# Substitutions in a minibinder against ribonuclease VapC

The target is VapC, a bacterial ribonuclease. The site lies across several of its helices and neighbouring loops, with a mix of hydrophobic, polar and charged side chains.

Target sequence: MNDLPDINVWLALVDKRHVHHAAAAHYWFDTSVRSRAFCRITANGFLRLSSNANVLPNPLSPHEAWITYRQFLLLPIIRWLPEPPTLDDSYCALTCAPGFFHRLWTDAYLAAFAISGQCRLVSFDGDFNRFAGLDFLHLSGPPP

Starting binder sequence: GKEEFIKAVKELLELVKELKKKYSEKYDKSGEEDESLFVQNFDFILGNDEMYLKEYIKKLEKGEAEPMPEEFLKLWQERQKELKEHYNQ

Backbone model:
């Protein structure tokens, strides 16, 4: 099974000063995790947000963001996953459910990707618990 | 053969170690709060690459791992050369 880390996990990993860096690093070195994947939207999100001064201090240039992203993909424990063919079925179900609102579109896409692709979604955002059928690892403080 | 493949991976490891040392030195000299995310990031990332390659070489020598595809090894070598050129800017 592939893990699909949310953009916030990748951002926390690459910035030692990030409040969640220690948790992201602990997750990264967890030997029980077989692979960590990018998909198109998390790769694009990483490139866009790692180069944004409003998101990260002393951000990457766009070229540096590409170098960083490509360096991650050199590790065999890092995968790139294409969009599952059945994604829209899950995506429609999640976005048509009660309680859905405009700001959830990207989160719902990632949840649908994980459901249809049989991945575990990994994120610091506990709001992913709202999506039925999602295999979700919520990264938070020290383990229980 | 297998010996030549392992030699090539060892050469890649030495390049990764060289680059990691350069980024570690640049990070240490700059002060953490003022240094670019790129420098901080590559000190960390190349450390992970070094750990992976060291363990991979050990497994290859013991017959406990398969060689990676040659195209992938060449890509890794190319990316490290590109990173080295970027560092020298």
């Amino acid at each position: 099974m592939n893990d699909l880390p949310d953009i916030n996990v990748w951002l926390a990993l690459v910035d030692k000063r990030h409040v969640h860096h220690a948790a992201a690093a602990h997750y990264w070195f967890d030997t029980s995790v077989r692979s960590r994947a990018f998909c198109r939207i998390t790769a694009n999100g990483f490139l866009r947000l790692s180069s944004n001064a409003n998101v990260l201090p002393n951000p990457l240039s766009p070229h540096e963001a590409w170098i960083t992203y490509r360096q991650f993909l050199l590790l065999p424990i890092i995968r790139w996953l294409p969009e599952p063919p059945t994604l829209d079925d899950s995506y429609c179900a999640l976005t048509c459910a009660p309680g859905f609102f405009h700001r959830l579109w990207t989160d719902a896409y990632l949840a649908a990707f994980a459901i249809s692709g049989q991945c575990r979604l990994v994120s610091f955002d506990g709001d992913f618990n709202r999506f039925a059928g999602l295999d979700f690892l919520h990264l938070s403080g020290p383990p229980p | 053969g297998k010996e030549e493949f392992i030699k090539a991976v060892k050469e890649l490891l030495e390049l990764v170690k060289e680059l990691k040392k350069k980024y570690s030195e640049k990070y240490d000299k700059s002060g953490e709060e003022d240094e670019s995310l790129f420098v901080q990031n590559f000190d960390f990332i190349l450390g992970n690459d070094e750990m992976y390659l060291k363990e991979y070489i050990k497994k290859l020598e013991k017959g406990e791992a398969e060689p990676m595809p040659e195209e992938f090894l060449k890509l890794w070598q190319e990316r490290q050369k590109e990173l080295k050129e970027h560092y020298n800017q």

The 89-residue binder faces the site mainly with its second and third helices. Each round tests one or more substitutions on the running best, initially the starting design. All structures and outcomes here are computed predictions, and none has been checked by experiment.

## Round 1: glutamine 80 to asparagine

Changing glutamine 80 to asparagine is predicted to be harmful. In the binder's third helix, Gln80 hydrogen-bonds to target Gln71. Asparagine keeps the amide but is one carbon shorter, so it may not reach. The variant cannot be placed reliably on the target, and Gln80 stays.

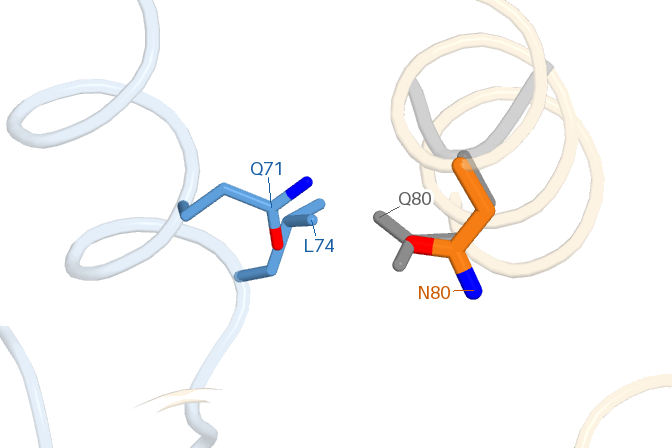
Glutamine 80 to asparagine, with the old side chain in gray, the new in orange, and target Gln71 and Leu74 in blue. Each close-up shows one of several predicted models, with close polar atoms joined by dashes; the text counts only contacts that most of the models share.

## Round 2: glutamate 33 to valine

With glutamate 33 changed to valine, the design comes out behind in the prediction. This binder loop residue hydrogen-bonds through its backbone to target Arg17. The variant's placement is uncertain, but branched valine may alter the loop or forfeit attraction to the arginine. Glu33 is retained.

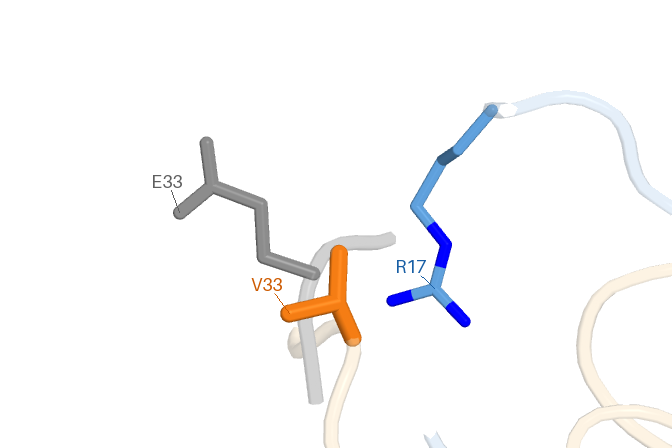
Glutamate 33 to valine, with target Arg17.

## Round 3: leucine 46 to glutamate

The predicted effect of leucine 46 to glutamate is negative. Leu46, in the binder's second helix, only grazes target Gln71, which hardly explains why no dependable complex emerges. A charge here may disturb the binder's own packing. Leucine remains.

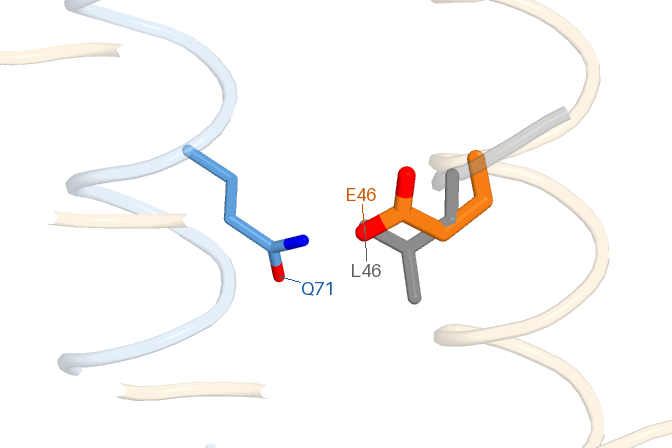
Leucine 46 to glutamate, with target Gln71.

## Round 4: glutamine 40 to serine

Glutamine 40 to serine is predicted to be helpful and enters the running best. In the binder's second helix, glutamine brushes target Asp15, Lys16 and Arg17, whereas serine lightly contacts Val14 and Lys16.

Binder Glu35 gains a salt bridge to target Arg17 as binder Glu33 loses its backbone bond there, and binder Phe44 now meets target His21. The smaller side chain may let its neighbours settle against the target.

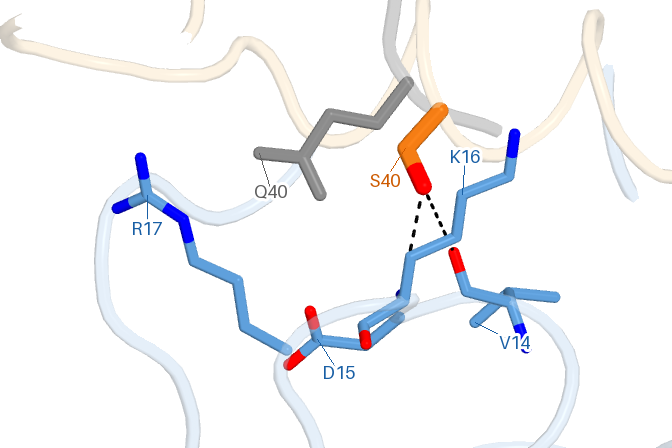
Glutamine 40 to serine, with target Val14, Asp15, Lys16 and Arg17.

## Round 5: glycine 31 to glutamate and leucine 46 to glutamate

Changing both glycine 31 and leucine 46 to glutamate makes the design far less likely to bind, by the model. The binder's loop residue Gly31 has no consistent target contact, and its Leu46 only skims target Gln71. The pair yields no reliable complex and is dropped. Glu46 is already unfavorable alone, and losing glycine's flexibility may add to the cost.

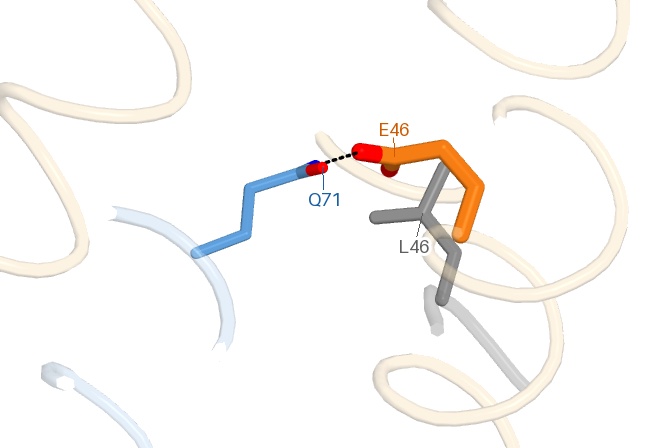
The leucine 46 to glutamate substitution, with target Gln71.

## Round 6: arginine 79 to leucine

Arginine 79 to leucine has a negative predicted effect. Both side chains lie against target Arg70 and Leu74 from the binder's third helix, and leucine removes a close pairing of positive charges.

Binder Ser40 gains contact with target Lys16, and binder Glu82 bonds to target His63. However, binder Asp49 and Tyr52 lose their respective contacts with target Gln71 and Leu75, which may outweigh those gains. Arg79 stays.

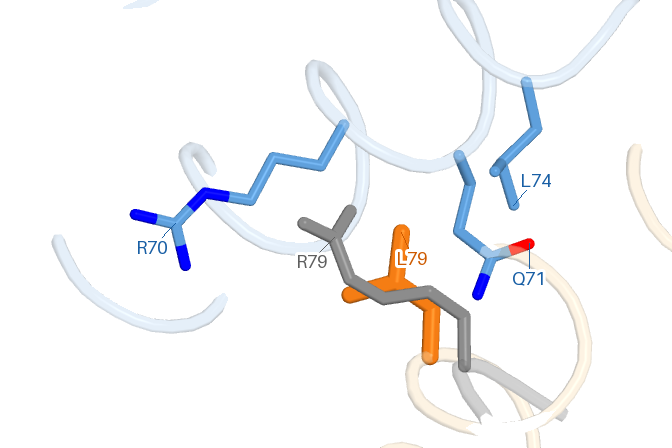
Arginine 79 to leucine, with target Arg70, Gln71 and Leu74.

## Round 7: tyrosine 27 to tryptophan and leucine 83 to proline

Together, tyrosine 27 to tryptophan and leucine 83 to proline come out far behind in the prediction. Binder Tyr27 (first helix) and Leu83 (third helix) make only glancing contact with target Lys16 and Gln71, respectively. The variant has no clear placement. Proline may break the helix, but the two effects cannot be separated, and neither substitution is kept.

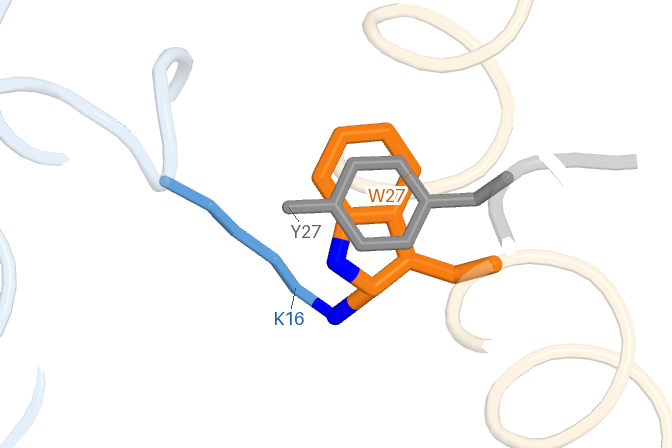
Tyrosine 27 to tryptophan, with target Lys16.

## Round 8: phenylalanine 42 to aspartate and leucine 75 to phenylalanine

Pairing phenylalanine 42 to aspartate with leucine 75 to phenylalanine is predicted to be very harmful. Binder Phe42 (second helix) covers target Ile67, Thr68 and Gln71, while binder Leu75 (third helix) rests on target Leu74. Burying a charge could explain why no trustworthy complex results, although the added bulk at position 75 may contribute. Both are discarded.

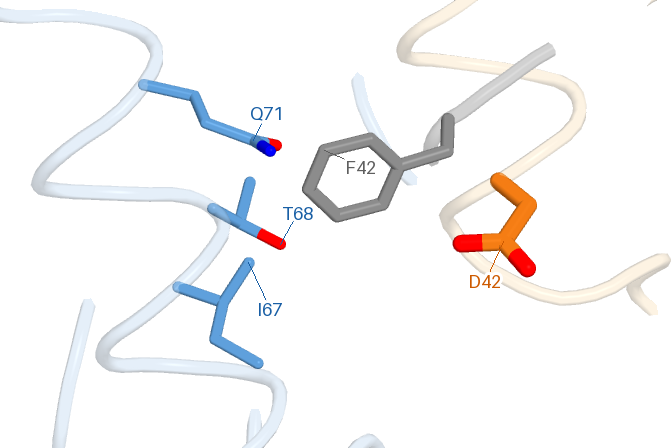
Phenylalanine 42 to aspartate, with target Ile67, Thr68 and Gln71.

## Round 9: tryptophan 76 to phenylalanine

For tryptophan 76 to phenylalanine, the predicted effect is strongly negative. Trp76, in the binder's third helix, leans on target Leu74, and the variant's position on the target is unresolved. The smaller ring may leave a gap at the interface or within the binder. Tryptophan is retained.

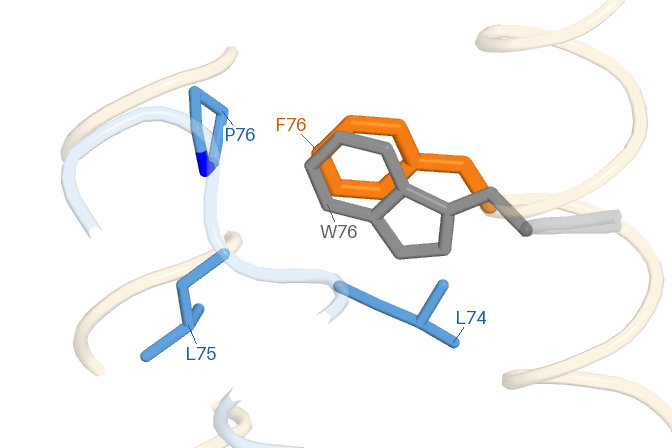
Tryptophan 76 to phenylalanine, with target Leu74, Leu75 and Pro76.

## Round 10: aspartate 43 to histidine

By the model, aspartate 43 to histidine leaves the design much less likely to bind. Asp43, in the binder's second helix, forms a salt bridge with target Lys16. Histidine lacks the negative charge, plausibly explaining why the variant finds no definite placement. Asp43 stays.

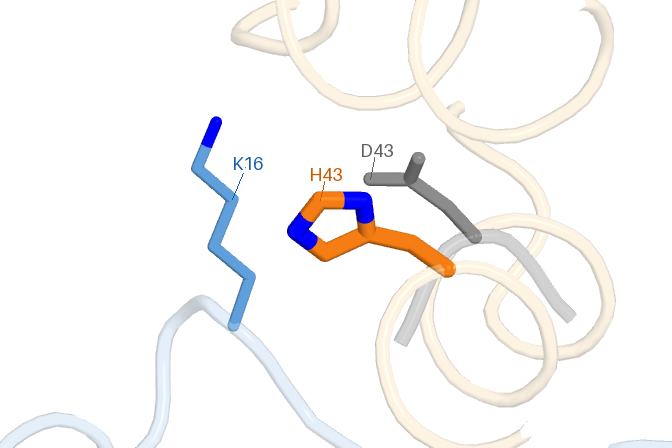
Aspartate 43 to histidine, with target Lys16.

## Round 11: phenylalanine 38 to glycine

Phenylalanine 38 to glycine is predicted to be highly harmful and is rejected. Binder Phe38 sits against target Leu60, Glu64 and Ile67. Glycine removes that side chain and may also loosen the second helix; either could account for the lack of a reliable complex.

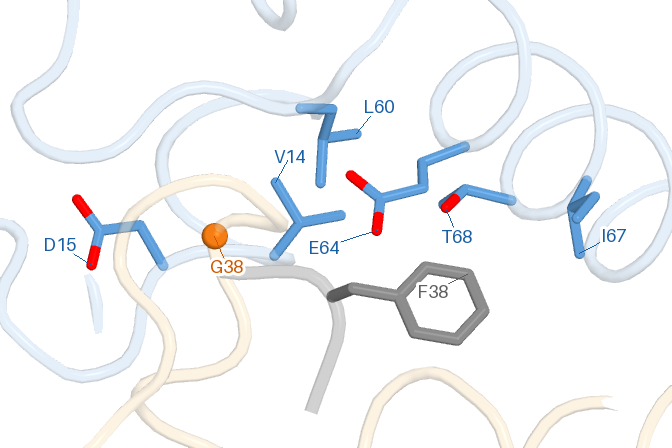
Phenylalanine 38 to glycine, laid onto the earlier design's pose, with target residues including Leu60, Glu64 and Ile67.

## Round 12: glutamate 35 to tyrosine

Glutamate 35 to tyrosine comes out ahead in the prediction and is carried forward. This binder loop position gives up its salt bridge to target Arg17 but still lies against that residue. Tyrosine adds a hydrogen bond to target Asp15 and, through its backbone, another to target Asn58. The backbones of binder Asn41 and target Val14 also bond. This wider network appears to repay the lost charge pair.

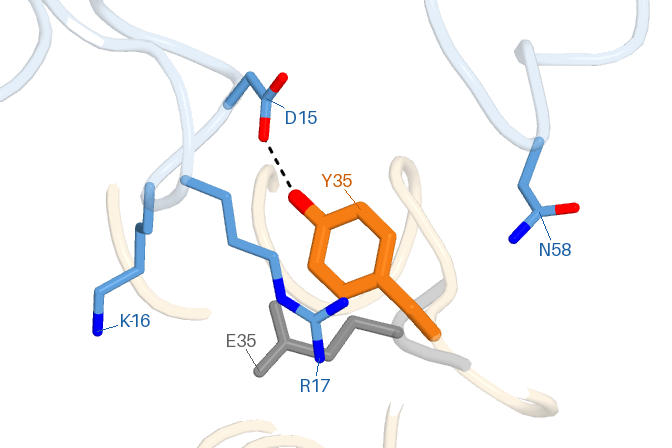
Glutamate 35 to tyrosine, with target Asp15, Lys16, Arg17 and Asn58.

## Round 13: arginine 79 to tyrosine

With arginine 79 changed to tyrosine, the design is less likely to bind, by the model. Tyrosine keeps the contacts with target Arg70 and Leu74 and adds a backbone hydrogen bond to target Gln71. Binder Asn48 and His86 also reach target Trp28 and Glu64, respectively.

As with leucine, however, binder Asp49 loses target Gln71 and binder Tyr52 loses target Leu75. Arginine may support those contacts indirectly, and it is kept.

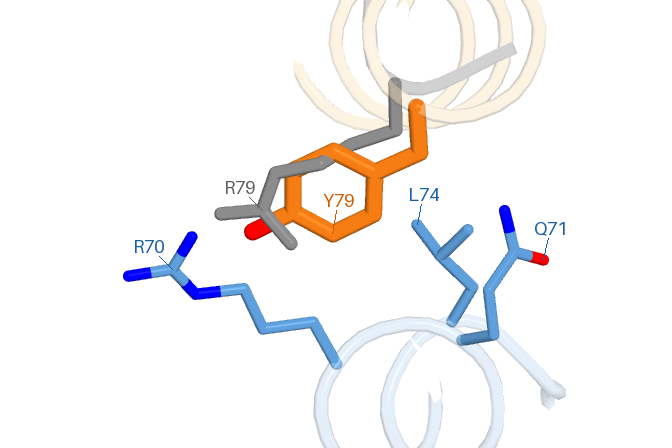
Arginine 79 to tyrosine, with target Arg70, Gln71 and Leu74.

## Round 14: phenylalanine 42 to methionine

Phenylalanine 42 to methionine has a strongly positive predicted effect and joins the running best. Methionine keeps the ring's contacts with target Ile67 and Thr68, though here not Gln71. Binder Ile45 now reaches target Val14, while binder Asn41 loses its backbone bond to it. These modest shifts do not fully explain so large a gain, but a flexible hydrophobic chain may fit better than a rigid ring.

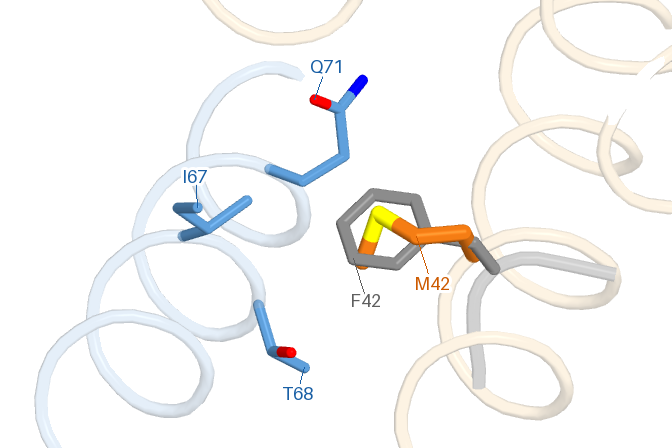
Phenylalanine 42 to methionine, with target Ile67, Thr68 and Gln71.

## Round 15: aspartate 49 to tyrosine and phenylalanine 72 to leucine

The combination of aspartate 49 to tyrosine and phenylalanine 72 to leucine comes out behind in the prediction and is dropped. In the binder's second helix, Tyr49 keeps the hydrogen bond to target Gln71, adds one to its backbone, and contacts target Leu74 and Leu75. In the third helix, binder Leu72 scarcely reaches target Leu74, on which phenylalanine rested.

Binder Phe44 and Asn48 gain target Trp28, and binder Leu75 gains target Leu74, but binder Ile45 loses target Val14. Lost packing may outweigh the additions, though neither substitution is tested alone.

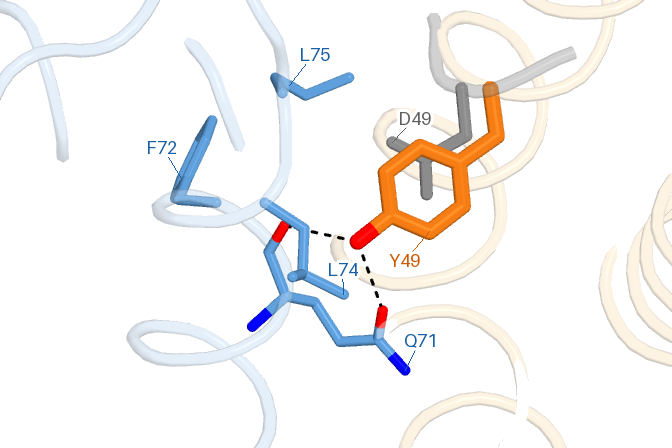
Aspartate 49 to tyrosine, with target Gln71, Phe72, Leu74 and Leu75.

## Round 16: asparagine 41 to alanine and aspartate 49 to glutamine

Asparagine 41 to alanine with aspartate 49 to glutamine is predicted to be helpful, and both second-helix substitutions are adopted. Binder Ala41 gives up asparagine's contact with target Thr68, stays against target Val14 and restores the bond between their backbones. Binder Gln49 keeps the bond to target Gln71, adds one to its backbone and touches target Leu75.

Binder Tyr35, Leu37 and Phe44 gain packing against target Asp15, Val14 and Trp28, respectively, while binder Ile45 leaves Val14. Less bulk at position 41, longer reach at 49, or both may be responsible.

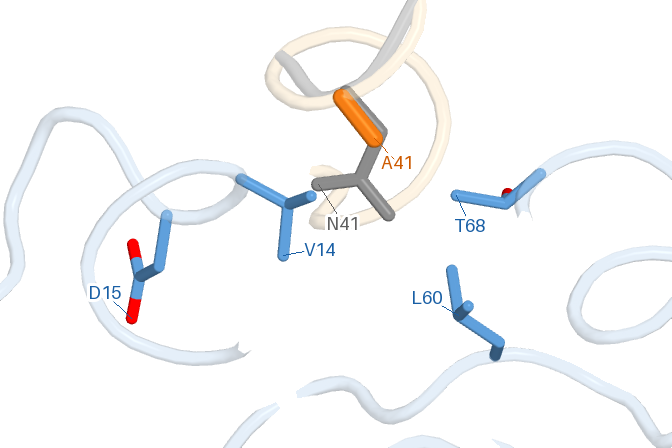
Asparagine 41 to alanine, with target Val14, Asp15, Leu60 and Thr68.

## Round 17: phenylalanine 38 to leucine

Phenylalanine 38 to leucine is predicted to be harmless but brings no advantage, so the running best stands. Leucine retains target Leu60 and Glu64 but misses Ile67, suggesting that a smaller hydrophobic group suffices. Binder Tyr35 and Asp43 gain contacts with target Lys16, binder Phe44 trades target His21 for target Phe72, and binder Ser30 loses its hydrogen bonds to target Arg17.

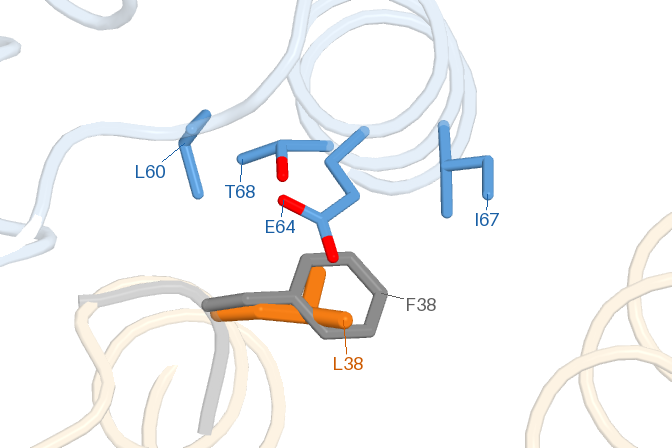
Phenylalanine 38 to leucine, with target Leu60, Glu64, Ile67 and Thr68.

## Round 18: aspartate 43 to glutamate

Aspartate 43 to glutamate comes out about level in the prediction and is not adopted. The longer side chain preserves the salt bridge to target Lys16 and also lies against it. Binder Phe44 gains target Phe72, while binder Ser30 loses its bonds to target Arg17. Given the histidine result, charge seems to matter more than length.

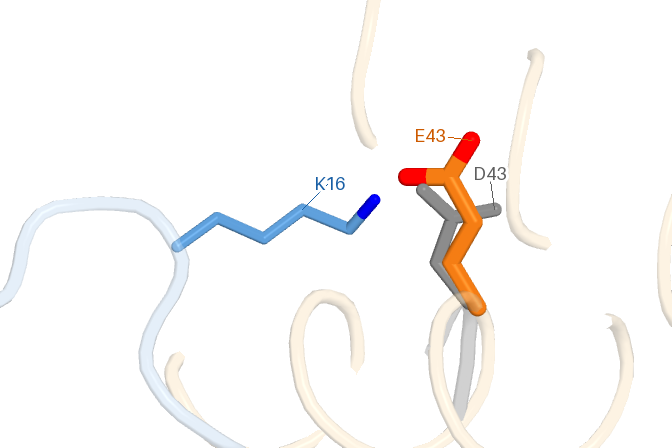
Aspartate 43 to glutamate, with target Lys16.

## The final design and what the target favors

The best design overall comes from round 16 and is far more likely to bind than the start, by the model. It carries glutamate 35 to tyrosine, glutamine 40 to serine, asparagine 41 to alanine, phenylalanine 42 to methionine and aspartate 49 to glutamine. Its interface is predicted with confidence.

Final binder sequence: GKEEFIKAVKELLELVKELKKKYSEKYDKSGEEDYSLFVSAMDFILGNQEMYLKEYIKKLEKGEAEPMPEEFLKLWQERQKELKEHYNQ

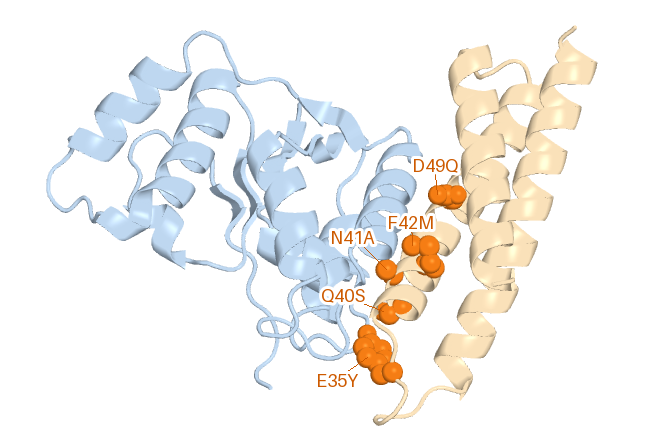
The whole final complex, with the target in pale blue, the binder in pale orange and side chains that differ from the start as orange spheres.

Along the target's stretch from Val14 to Arg17, the predictions favor a binder with tyrosine at 35, a small residue at 40 and a negative charge at 43. They also favor alanine at 41 together with glutamine at 49, which joins binder Gln80 in hydrogen-bonding to target Gln71.

Hydrophobic side chains carry much of the remaining interface. The predictions favor methionine at binder position 42 against target Ile67 and Thr68, phenylalanine or leucine at 38 against target Leu60, and tryptophan at 76 against target Leu74. Binder Phe44 and Ile45 also cover aromatic target residues, although no substitution tests them. At binder position 79, arginine is preferred to leucine or tyrosine despite the nearby target Arg70.

In the binder, the predictions argue against stripping the side chain at 38, shrinking the ring at 76, shortening the amide at 80, removing the charge at 43, or placing valine at 33 or glutamate at 46. Aspartate at 42 and proline in the third helix also look unfavorable, though that evidence comes only from paired substitutions.